Engineer: The target is a bacterial bifunctional deaminase-reductase C-terminal domain-containing protein from Bacteroidales.

Target sequence: MSKIKAHVAISLDGYIAHTDGETNWIPGELAKEISEIHQTSEILLAGFNTYEAIFEQCAGSWPYKNTYVISHHDFSALANKNLQFLFCDQFEQISTLKKEAAGDISVIGGGNLITFLLNNGLLDELNLYIVPVLLGDGIRFLGKTYDVNVKSSKTEEYKGTTKICYILN

Starting minibinder: QRFDVSDFSGLPLVARQFVEVLIERYNSASEGDRRRVAREAIEILRAVLEERRLDSASRARIQELIRELR

This is the structural model for those sequences.
């Protein structure tokens, strides 16, 4: 069964973005490394708001492989060879994707999708990159969560950040 | 009726891409398929209005397209 893994840059005070969605506080080398992990992943999961933001950022170009976008509406008519939309029964659809995927699945974001995966026991690995910056306000990493147990963790220093890898399932 | 995709260049990129795909499908539809394709496009355009935060001008442009497809 394939693993679902997230890579998330987070501020010291727990934010993943400014209130307007800007992420310019993330060091460029870290942003490039995370982007490369997503680009080399055979399967990518994204929330719809994250999909929109990246699509705008890339000027209408989509640089990732097989991407599944989680949406509240049936946009399947707009799918193409590298981009699918998952509409209803999201737990069952993602569970099926884990069973059928040939390789591991990366989650690009956002916080609502990661919260859903955590609360449903679907996220297997969470890589946090703690950036030494205080934002003061912003978009929180997670929404409402229930108690989630971490099986193990490993901490390392990486280019001015603290990386923590949590194994969850 | 045929629609010109250039009339929608002012929309945010995801909305514009969705509209462009829908217009292409509508413009390419046979006479017998035209009504069905229009209904499908309207359903998707309504979903775009619900899934997205659009400025008032963009919302009005999409709502006008829905009306014209009817």
């Amino acid at each position: 069964m394939s693993k679902i893994k997230a890579h998330v840059a987070i501020s010291l005070d727990g934010y993943i973005a400014h209130t307007d969605g800007e992420t310019n506080w993330i060091p460029g080398e870290l942003a490039k490394e995370i982007s490369e992990i997503h680009q080399t992943s055979e399967i990518l999961l994204a929330g719809f708001n994250t999909y929109e933001a990246i699509f705008e950022q890339c000027a209408g170009s989509w640089p990732y492989k097989n991407t599944y976008v989680i949406s509240h509406h049936d946009f399947s008519a707009l799918a193409n060879k590298n981009l699918q939309f998952l509409f209803c029964d999201q737990f069952e659809q993602i569970s099926t994707l884990k069973k059928e995927a040939a390789g591991d699945i990366s989650v690009i974001g956002g916080g609502n999708l990661i919260t859903f995966l955590l609360n449903n026991g679907l996220l297997d690995e969470l890589n946090l990159y703690i950036v030494p910056v205080l934002l003061g306000d912003g978009i929180r990493f997670l929404g409402k969560t229930y108690d989630v147990n971490v099986k193990s963790s490993k901490t390392e220093e990486y280019k001015g950040t603290t990386k923590i890898c949590y194994i969850l399932n | 009726q045929r629609f010109d995709v250039s009339d929608f260049s002012g929309l945010p990129l995801v909305a514009r891409q969705f509209v462009e795909v829908l217009i292409e499908r509508y413009n390419s539809a046979s006479e017998g398929d035209r009504r069905r394709v229009a209904r499908e496009a309207i359903e998707i355009l309504r979903a775009v209005l619900e899934e997205r935060r659009l400025d008032s001008a963009s919302r009005a442009r999409i709502q006008e397209l829905i009306r014209e497809l009817r």

Analyst: Every structure and binding change here is a computed prediction, not a measurement.

Engineer: The first design makes the binder replacements P12H, L22R, I44V and E51Y. P12 grazes target E56, L22 rests on target L78, and I44 on target F75. E51 packs against target H73 and F75, hydrogen-bonding to H73 and the backbone of H72 and H73. Would predicted binding get stronger?

Analyst: No, it is predicted to weaken sharply, and the start remains the running best. No reliable pose emerges. Losing the hydrogen bonds while burying a charge near target L78 could be costly, but the replacements can't be separated.

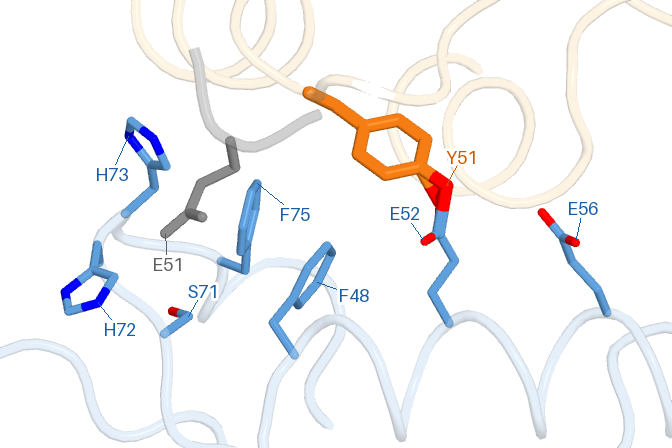
Binder E51Y near target H72, H73 and F75, with the old side chain gray, the new one orange and target residues blue. Dashes in these pictures mark polar contacts in a single prediction; a bond that most other predictions lack is treated as absent in the text.

Engineer: How do P12V and E51Q change predicted affinity? They alter the same binder proline beside target E56 and glutamate at target H72 and H73.

Analyst: They probably lower it, so neither is kept. The binder's placement is uncertain. Valine loosens the loop's backbone and glutamine removes a charge, and either might matter.

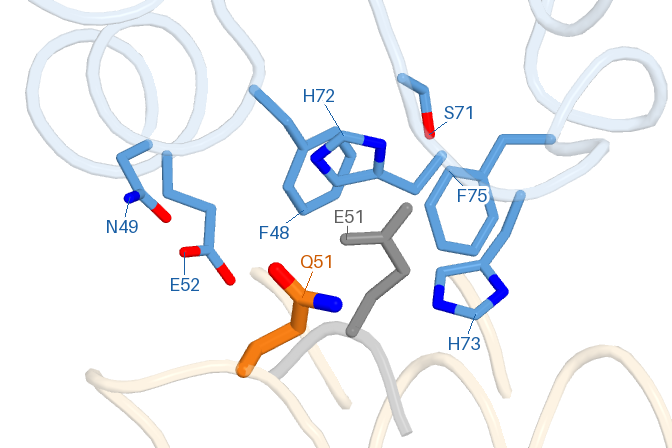
Binder E51Q beside target H72, H73 and F75.

Engineer: Binder E50, on helix 2, hydrogen-bonds to target H73. Would E50R be worth keeping?

Analyst: No, predicted binding declines, again without a dependable pose. An acid can accept a hydrogen bond from histidine, whereas arginine is a donor, which may explain the loss.

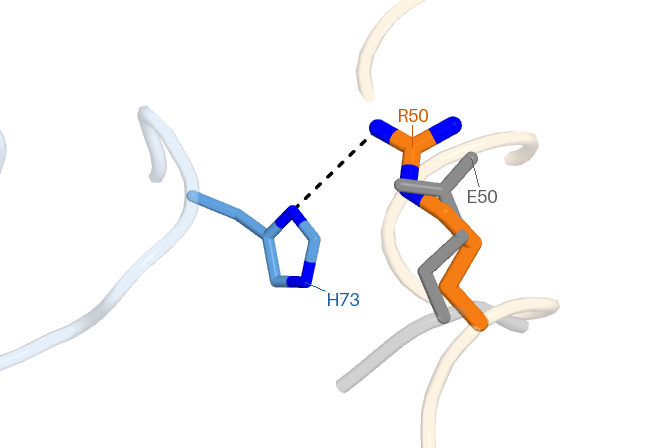
Binder E50R beside target H73.

Engineer: Binder F18, on helix 1, sits against target F48, F75, L78 and F85, while binder E51 holds the histidine loop. Would F18N with E51W strengthen modelled binding?

Analyst: No, it would weaken greatly in the model, which finds no convincing pose. The design puts a polar amide on a greasy patch and a bulky ring at a hydrogen-bonding site. Both are plausible liabilities.

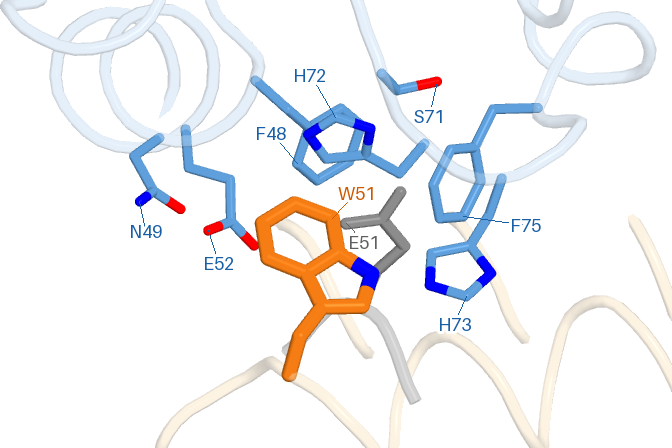
Binder E51W near target F48, H72, H73 and F75.

Engineer: Binder L13 packs on target F55, E56 and A59, and its backbone hydrogen-bonds to E56, which binder P12 brushes. How do P12A and L13E affect predicted affinity?

Analyst: They probably lower it a great deal, and the start stays ahead. There is no trustworthy pose, but a glutamate next to target E56 could be repelled.

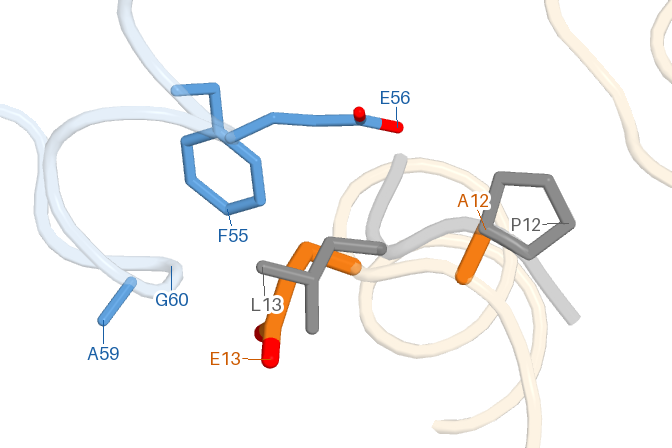
Binder L13E and P12A near target F55, E56 and A59.

Engineer: Would L13R with E51Q be worth adopting? These replace that binder leucine on target F55, E56 and A59, and the glutamate at the target's histidines.

Analyst: Yes, predicted binding improves, making this the running best. Binder R13 preserves the leucine's contacts and adds a salt bridge to target E56. Binder Q51 gives up the histidine hydrogen bonds and packs on target F48. Binder R25 gains a hydrogen bond to the backbone of target A77, and binder I44 reaches target L78. Arginine's greasy stem and positive tip seem the likelier benefit, though neither replacement appears alone.

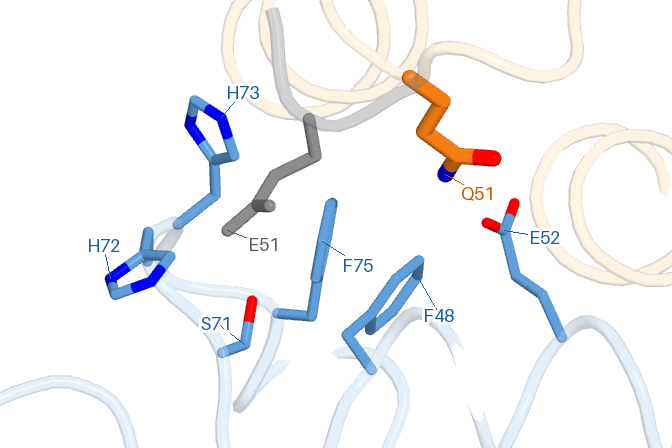
Binder E51Q near target F48, H72 and H73.

Engineer: Binder loop residue R52 initially forms a salt bridge with target E52, but has no steady contact in the running best. Would R52S strengthen predicted binding?

Analyst: Yes, it is expected to get stronger, and the replacement carries forward. Binder S52 hydrogen-bonds to target E52. Binder Q51 gains packing on target S71 and H72 and a hydrogen bond to the H72 backbone, while binder I44 leaves target L78. A short polar side chain may let this loop settle closer.

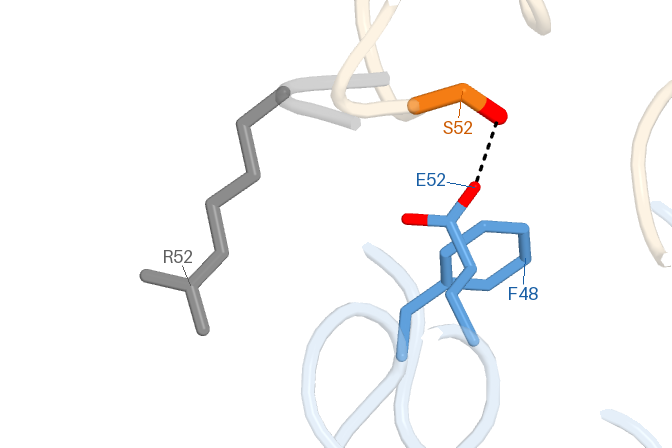
Binder R52S near target F48 and E52, with the old binder laid onto the new pose.

Engineer: Next come R13F, V14I, Q17E and A47F. Binder R13 now packs on target F55 and E56 and hydrogen-bonds to the backbone of F55, C58 and G60. Binder V14 touches target Y51, E52 and F55; binder Q17, target F55; and binder A47, target H73 and F75. How does predicted affinity change?

Analyst: It probably falls steeply, so all are dropped. Binder F13 still packs but loses the hydrogen bonds, I14 moves to target F55 and E56, and F47 additionally reaches target F48. The pose shifts, and binder E50 loses its bond to target H73. The added bulk may push the binder out of register.

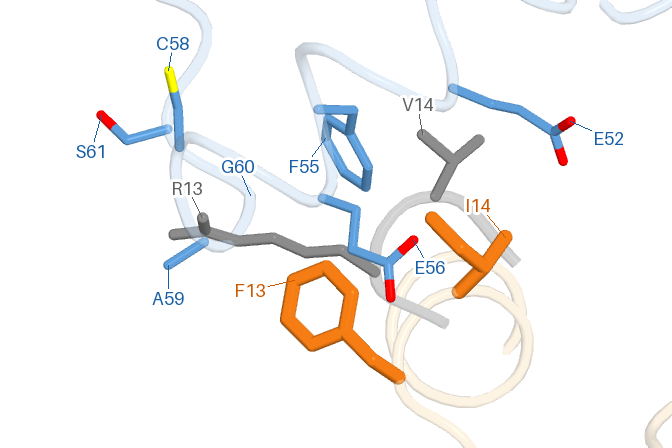
Binder R13F and V14I near target E52, F55 and E56.

Engineer: Binder Q51 packs on target F48, S71, H72, H73 and F75, and hydrogen-bonds to the H72 backbone. Would reverting it with Q51E be worthwhile?

Analyst: Yes, modelled binding improves, giving a new running best. Binder E51 hydrogen-bonds to the backbone of target H72 and H73 and to the H73 side chain. Binder R13 regains its salt bridge, although binder Q17 leaves target F55. A carboxylate accepts through both oxygens, which probably suits this loop's donors. That also suggests L13R drove the earlier gain.

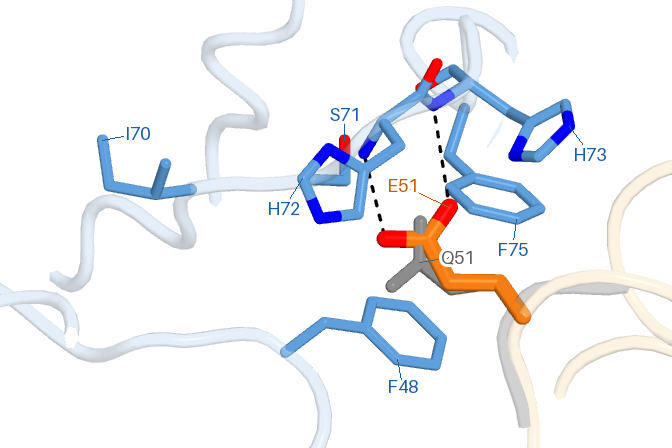
Binder Q51E beside target S71, H72 and H73.

Engineer: Would F18L, A47G, E50D and A60R strengthen predicted binding? Binder F18 covers target F48, F75, L78 and F85. Binder A47 touches target H73 and F75, binder E50 hydrogen-bonds to target H73, and binder A60, on helix 3, has no steady contact.

Analyst: Yes, it is predicted to strengthen, and this becomes the running best. Binder L18 keeps target F75 and L78, G47 only skims the surface, D50 retains the hydrogen bond, and R60 stays clear. Binder V14 gains target F48 and binder Q17 gains target F55 and L78. Binder V21 leaves target L78, and binder E51 loses its bond to the H73 side chain. Smaller residues may allow a snugger fit, but no single replacement can take the credit.

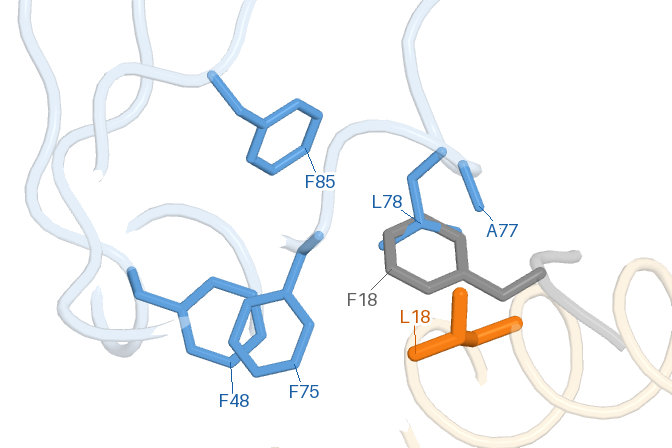
Binder F18L near target F48, F75, L78 and F85.

Engineer: How do P12A, Q17E, D50I and R53M change predicted affinity? Binder P12 grazes target E56, Q17 rests on target F55 and L78, and D50 hydrogen-bonds to target H73. Binder R53 packs on target N49, with a backbone hydrogen bond to target E52.

Analyst: They probably lower it substantially, and none is kept. Binder A12 and M53 preserve the old contacts, but E17 loses target L78 and I50 cannot hydrogen-bond to target H73. Binder R13 trades its salt bridge for bonds to the target's backbone. The lost polar pairings may contribute.

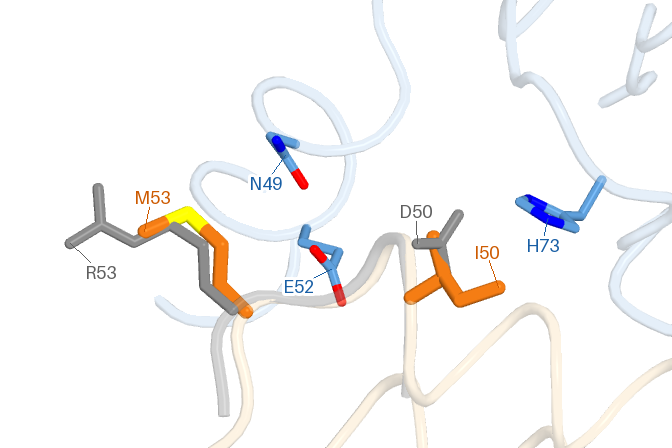
Binder R53M and D50I near target N49, E52 and H73.

Engineer: Binder E51 packs on target F48, S71, H72, H73 and F75, and hydrogen-bonds to the backbone of H72 and H73. Would E51I be worth keeping?

Analyst: No, computed binding declines. Isoleucine still touches target F48, H73 and F75, and its backbone keeps a bond to target N49, but the bonds to the histidine loop vanish. Greasy contact apparently cannot substitute for them.

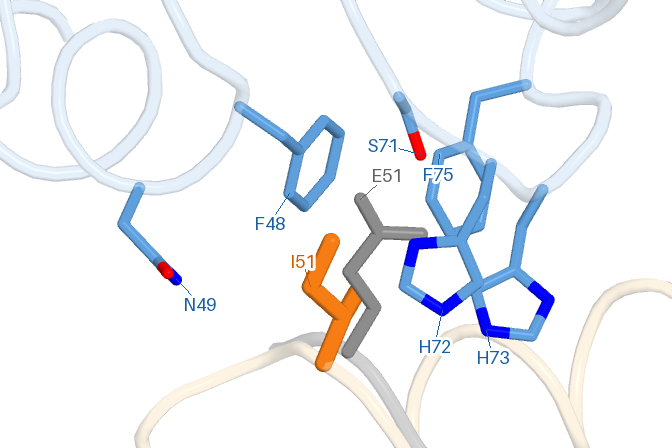
Binder E51I near target F48, H72, H73 and F75.

Engineer: Binder R13 forms a salt bridge with target E56, and binder L18 packs on target F75 and L78. Would R13K with L18N strengthen predicted binding?

Analyst: No, it is expected to weaken greatly, so the running best stands. Binder K13 bonds to the backbone of target E56 and C58, losing the salt bridge and target A59. Binder N18 touches the same partners as leucine, but an amide probably suits them poorly. Binder V14 also loses target F48, and binder V48 loses target F75. Either replacement could be responsible.

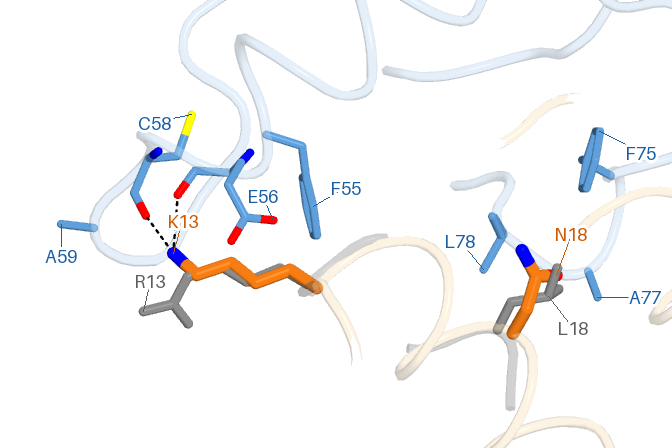
Binder R13K and L18N near target F55, E56, F75 and L78.

Engineer: Binder P12 only brushes target E56. How does P12H alone change predicted affinity?

Analyst: It probably lowers it, and proline stays. Histidine finds no steady contact, and the pose shifts. Binder Q17 moves toward target E56, A59 and G60, while binder R13 loses target F55 and its bonds to E56. Proline's rigidity may position the neighbouring arginine.

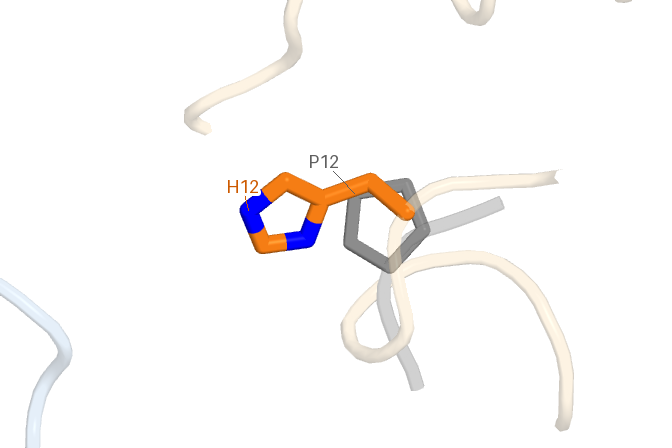
Binder P12H, with the old binder laid onto the new pose and no target residue close enough to draw.

Engineer: Binder D55 lies in a loop without steady target contact. Would D55S be worth adopting?

Analyst: Not especially; predicted binding barely changes, and the running best is retained. Serine makes no steady contact either, which probably explains the indifference.

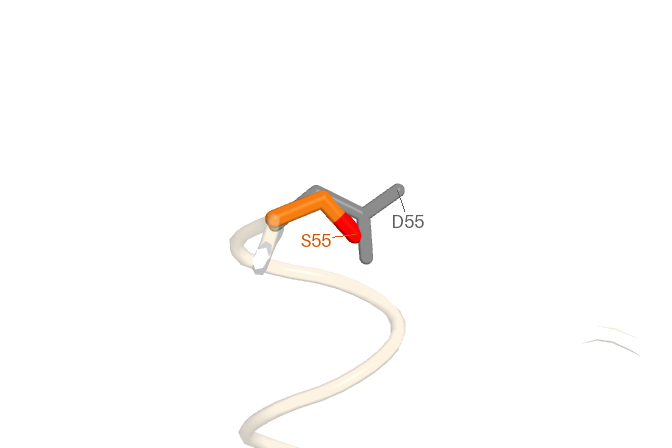
Binder D55S, with no target residue close enough to draw.

Engineer: Binder V14 nestles among target F48, Y51, E52 and F55. Would V14I strengthen modelled binding?

Analyst: No, the model has it weakening, so valine stays. Isoleucine touches the same residues, but binder Q17 loses target L78 and binder E51 loses its backbone bond to target N49. The extra carbon may prop the surfaces apart.

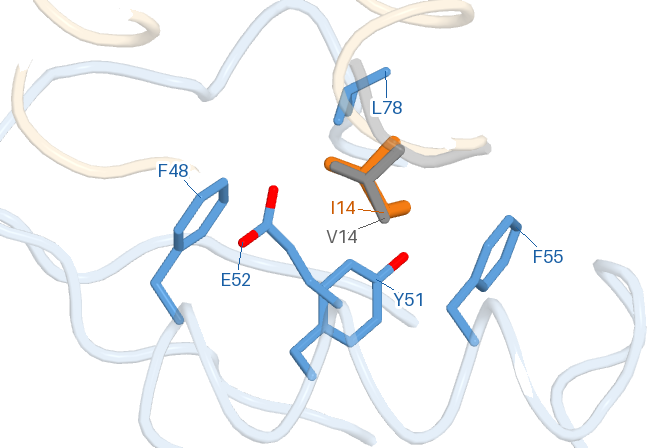
Binder V14I among target F48, Y51, E52 and F55.

Engineer: Binder Q17 lies on target F55 and L78, and binder L18 on target F75 and L78. How do Q17Y and L18V change predicted affinity?

Analyst: They probably lower it sharply, and both are discarded. Each new residue touches only target L78, and binder V14 loses target F48. Valine may be too short and tyrosine too bulky, though their effects aren't separated.

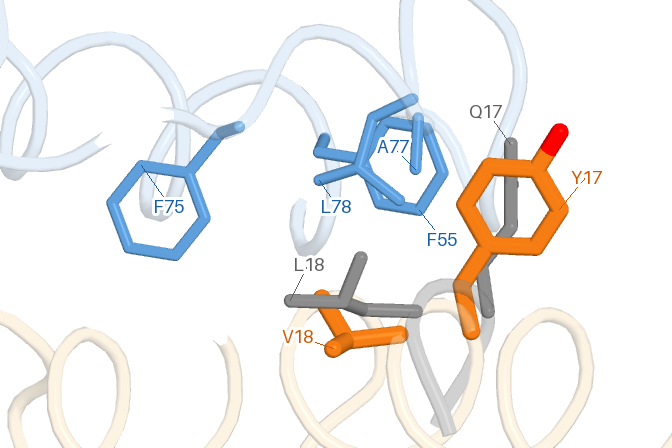
Binder Q17Y and L18V near target F55, F75 and L78.

Engineer: Would Q17N be worth keeping, shortening that binder glutamine on target F55 and L78?

Analyst: Not especially; predicted binding is about the same, and glutamine stays. Asparagine hardly reaches either residue, suggesting that this packing contributes little.

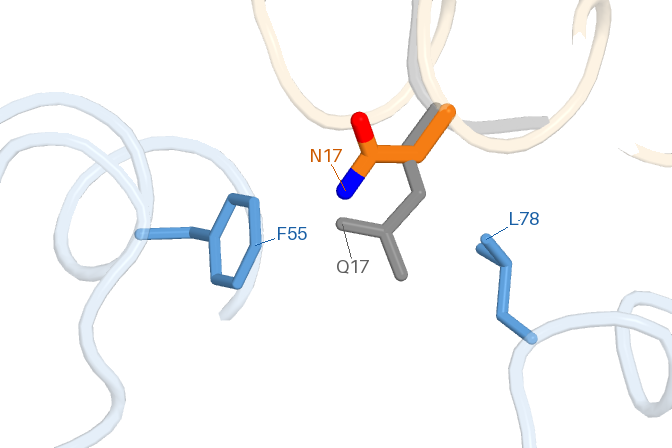
Binder Q17N near target F55 and L78.

Engineer: Which design is best overall, and what does this target want?

Analyst: The best carries L13R, F18L, A47G, E50D, R52S and A60R. It has a confidently modelled interface and is predicted to bind far better than the start.

Final sequence: QRFDVSDFSGLPRVARQLVEVLIERYNSASEGDRRRVAREAIEILRGVLDESRLDSASRRRIQELIRELR

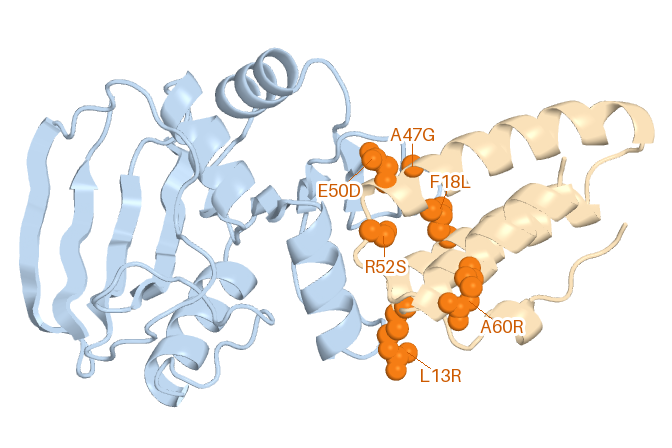
The final complex, with the target pale blue, the binder pale orange and side chains that differ from the start as orange spheres.

Analyst: The predictions favor a hydrophobic centre with polar anchors on either side. On binder helix 1, they favor arginine at 13 to lie across target F55 and pair with E56, preceded by proline at 12. Binder 14 suits a compact valine, and binder 18 a leucine against target F75 and L78, with binder I44 and V48 also covering F75.

At the other anchor, they favor an acid at binder 50 for target H73, glutamate at binder 51 for the backbone of target H72 and H73, and serine at binder 52 for target E52. Binder 17 tolerates a shorter amide, and binder 55 tolerates serine.

Judging by single replacements, avoid histidine at binder 12, extra bulk at 14, arginine at 50 and uncharged residues at 51. On the less certain evidence of combined replacements, the predictions also disfavor an acid or aromatic ring at binder 13, glutamate at 17, and a polar or undersized side chain at 18.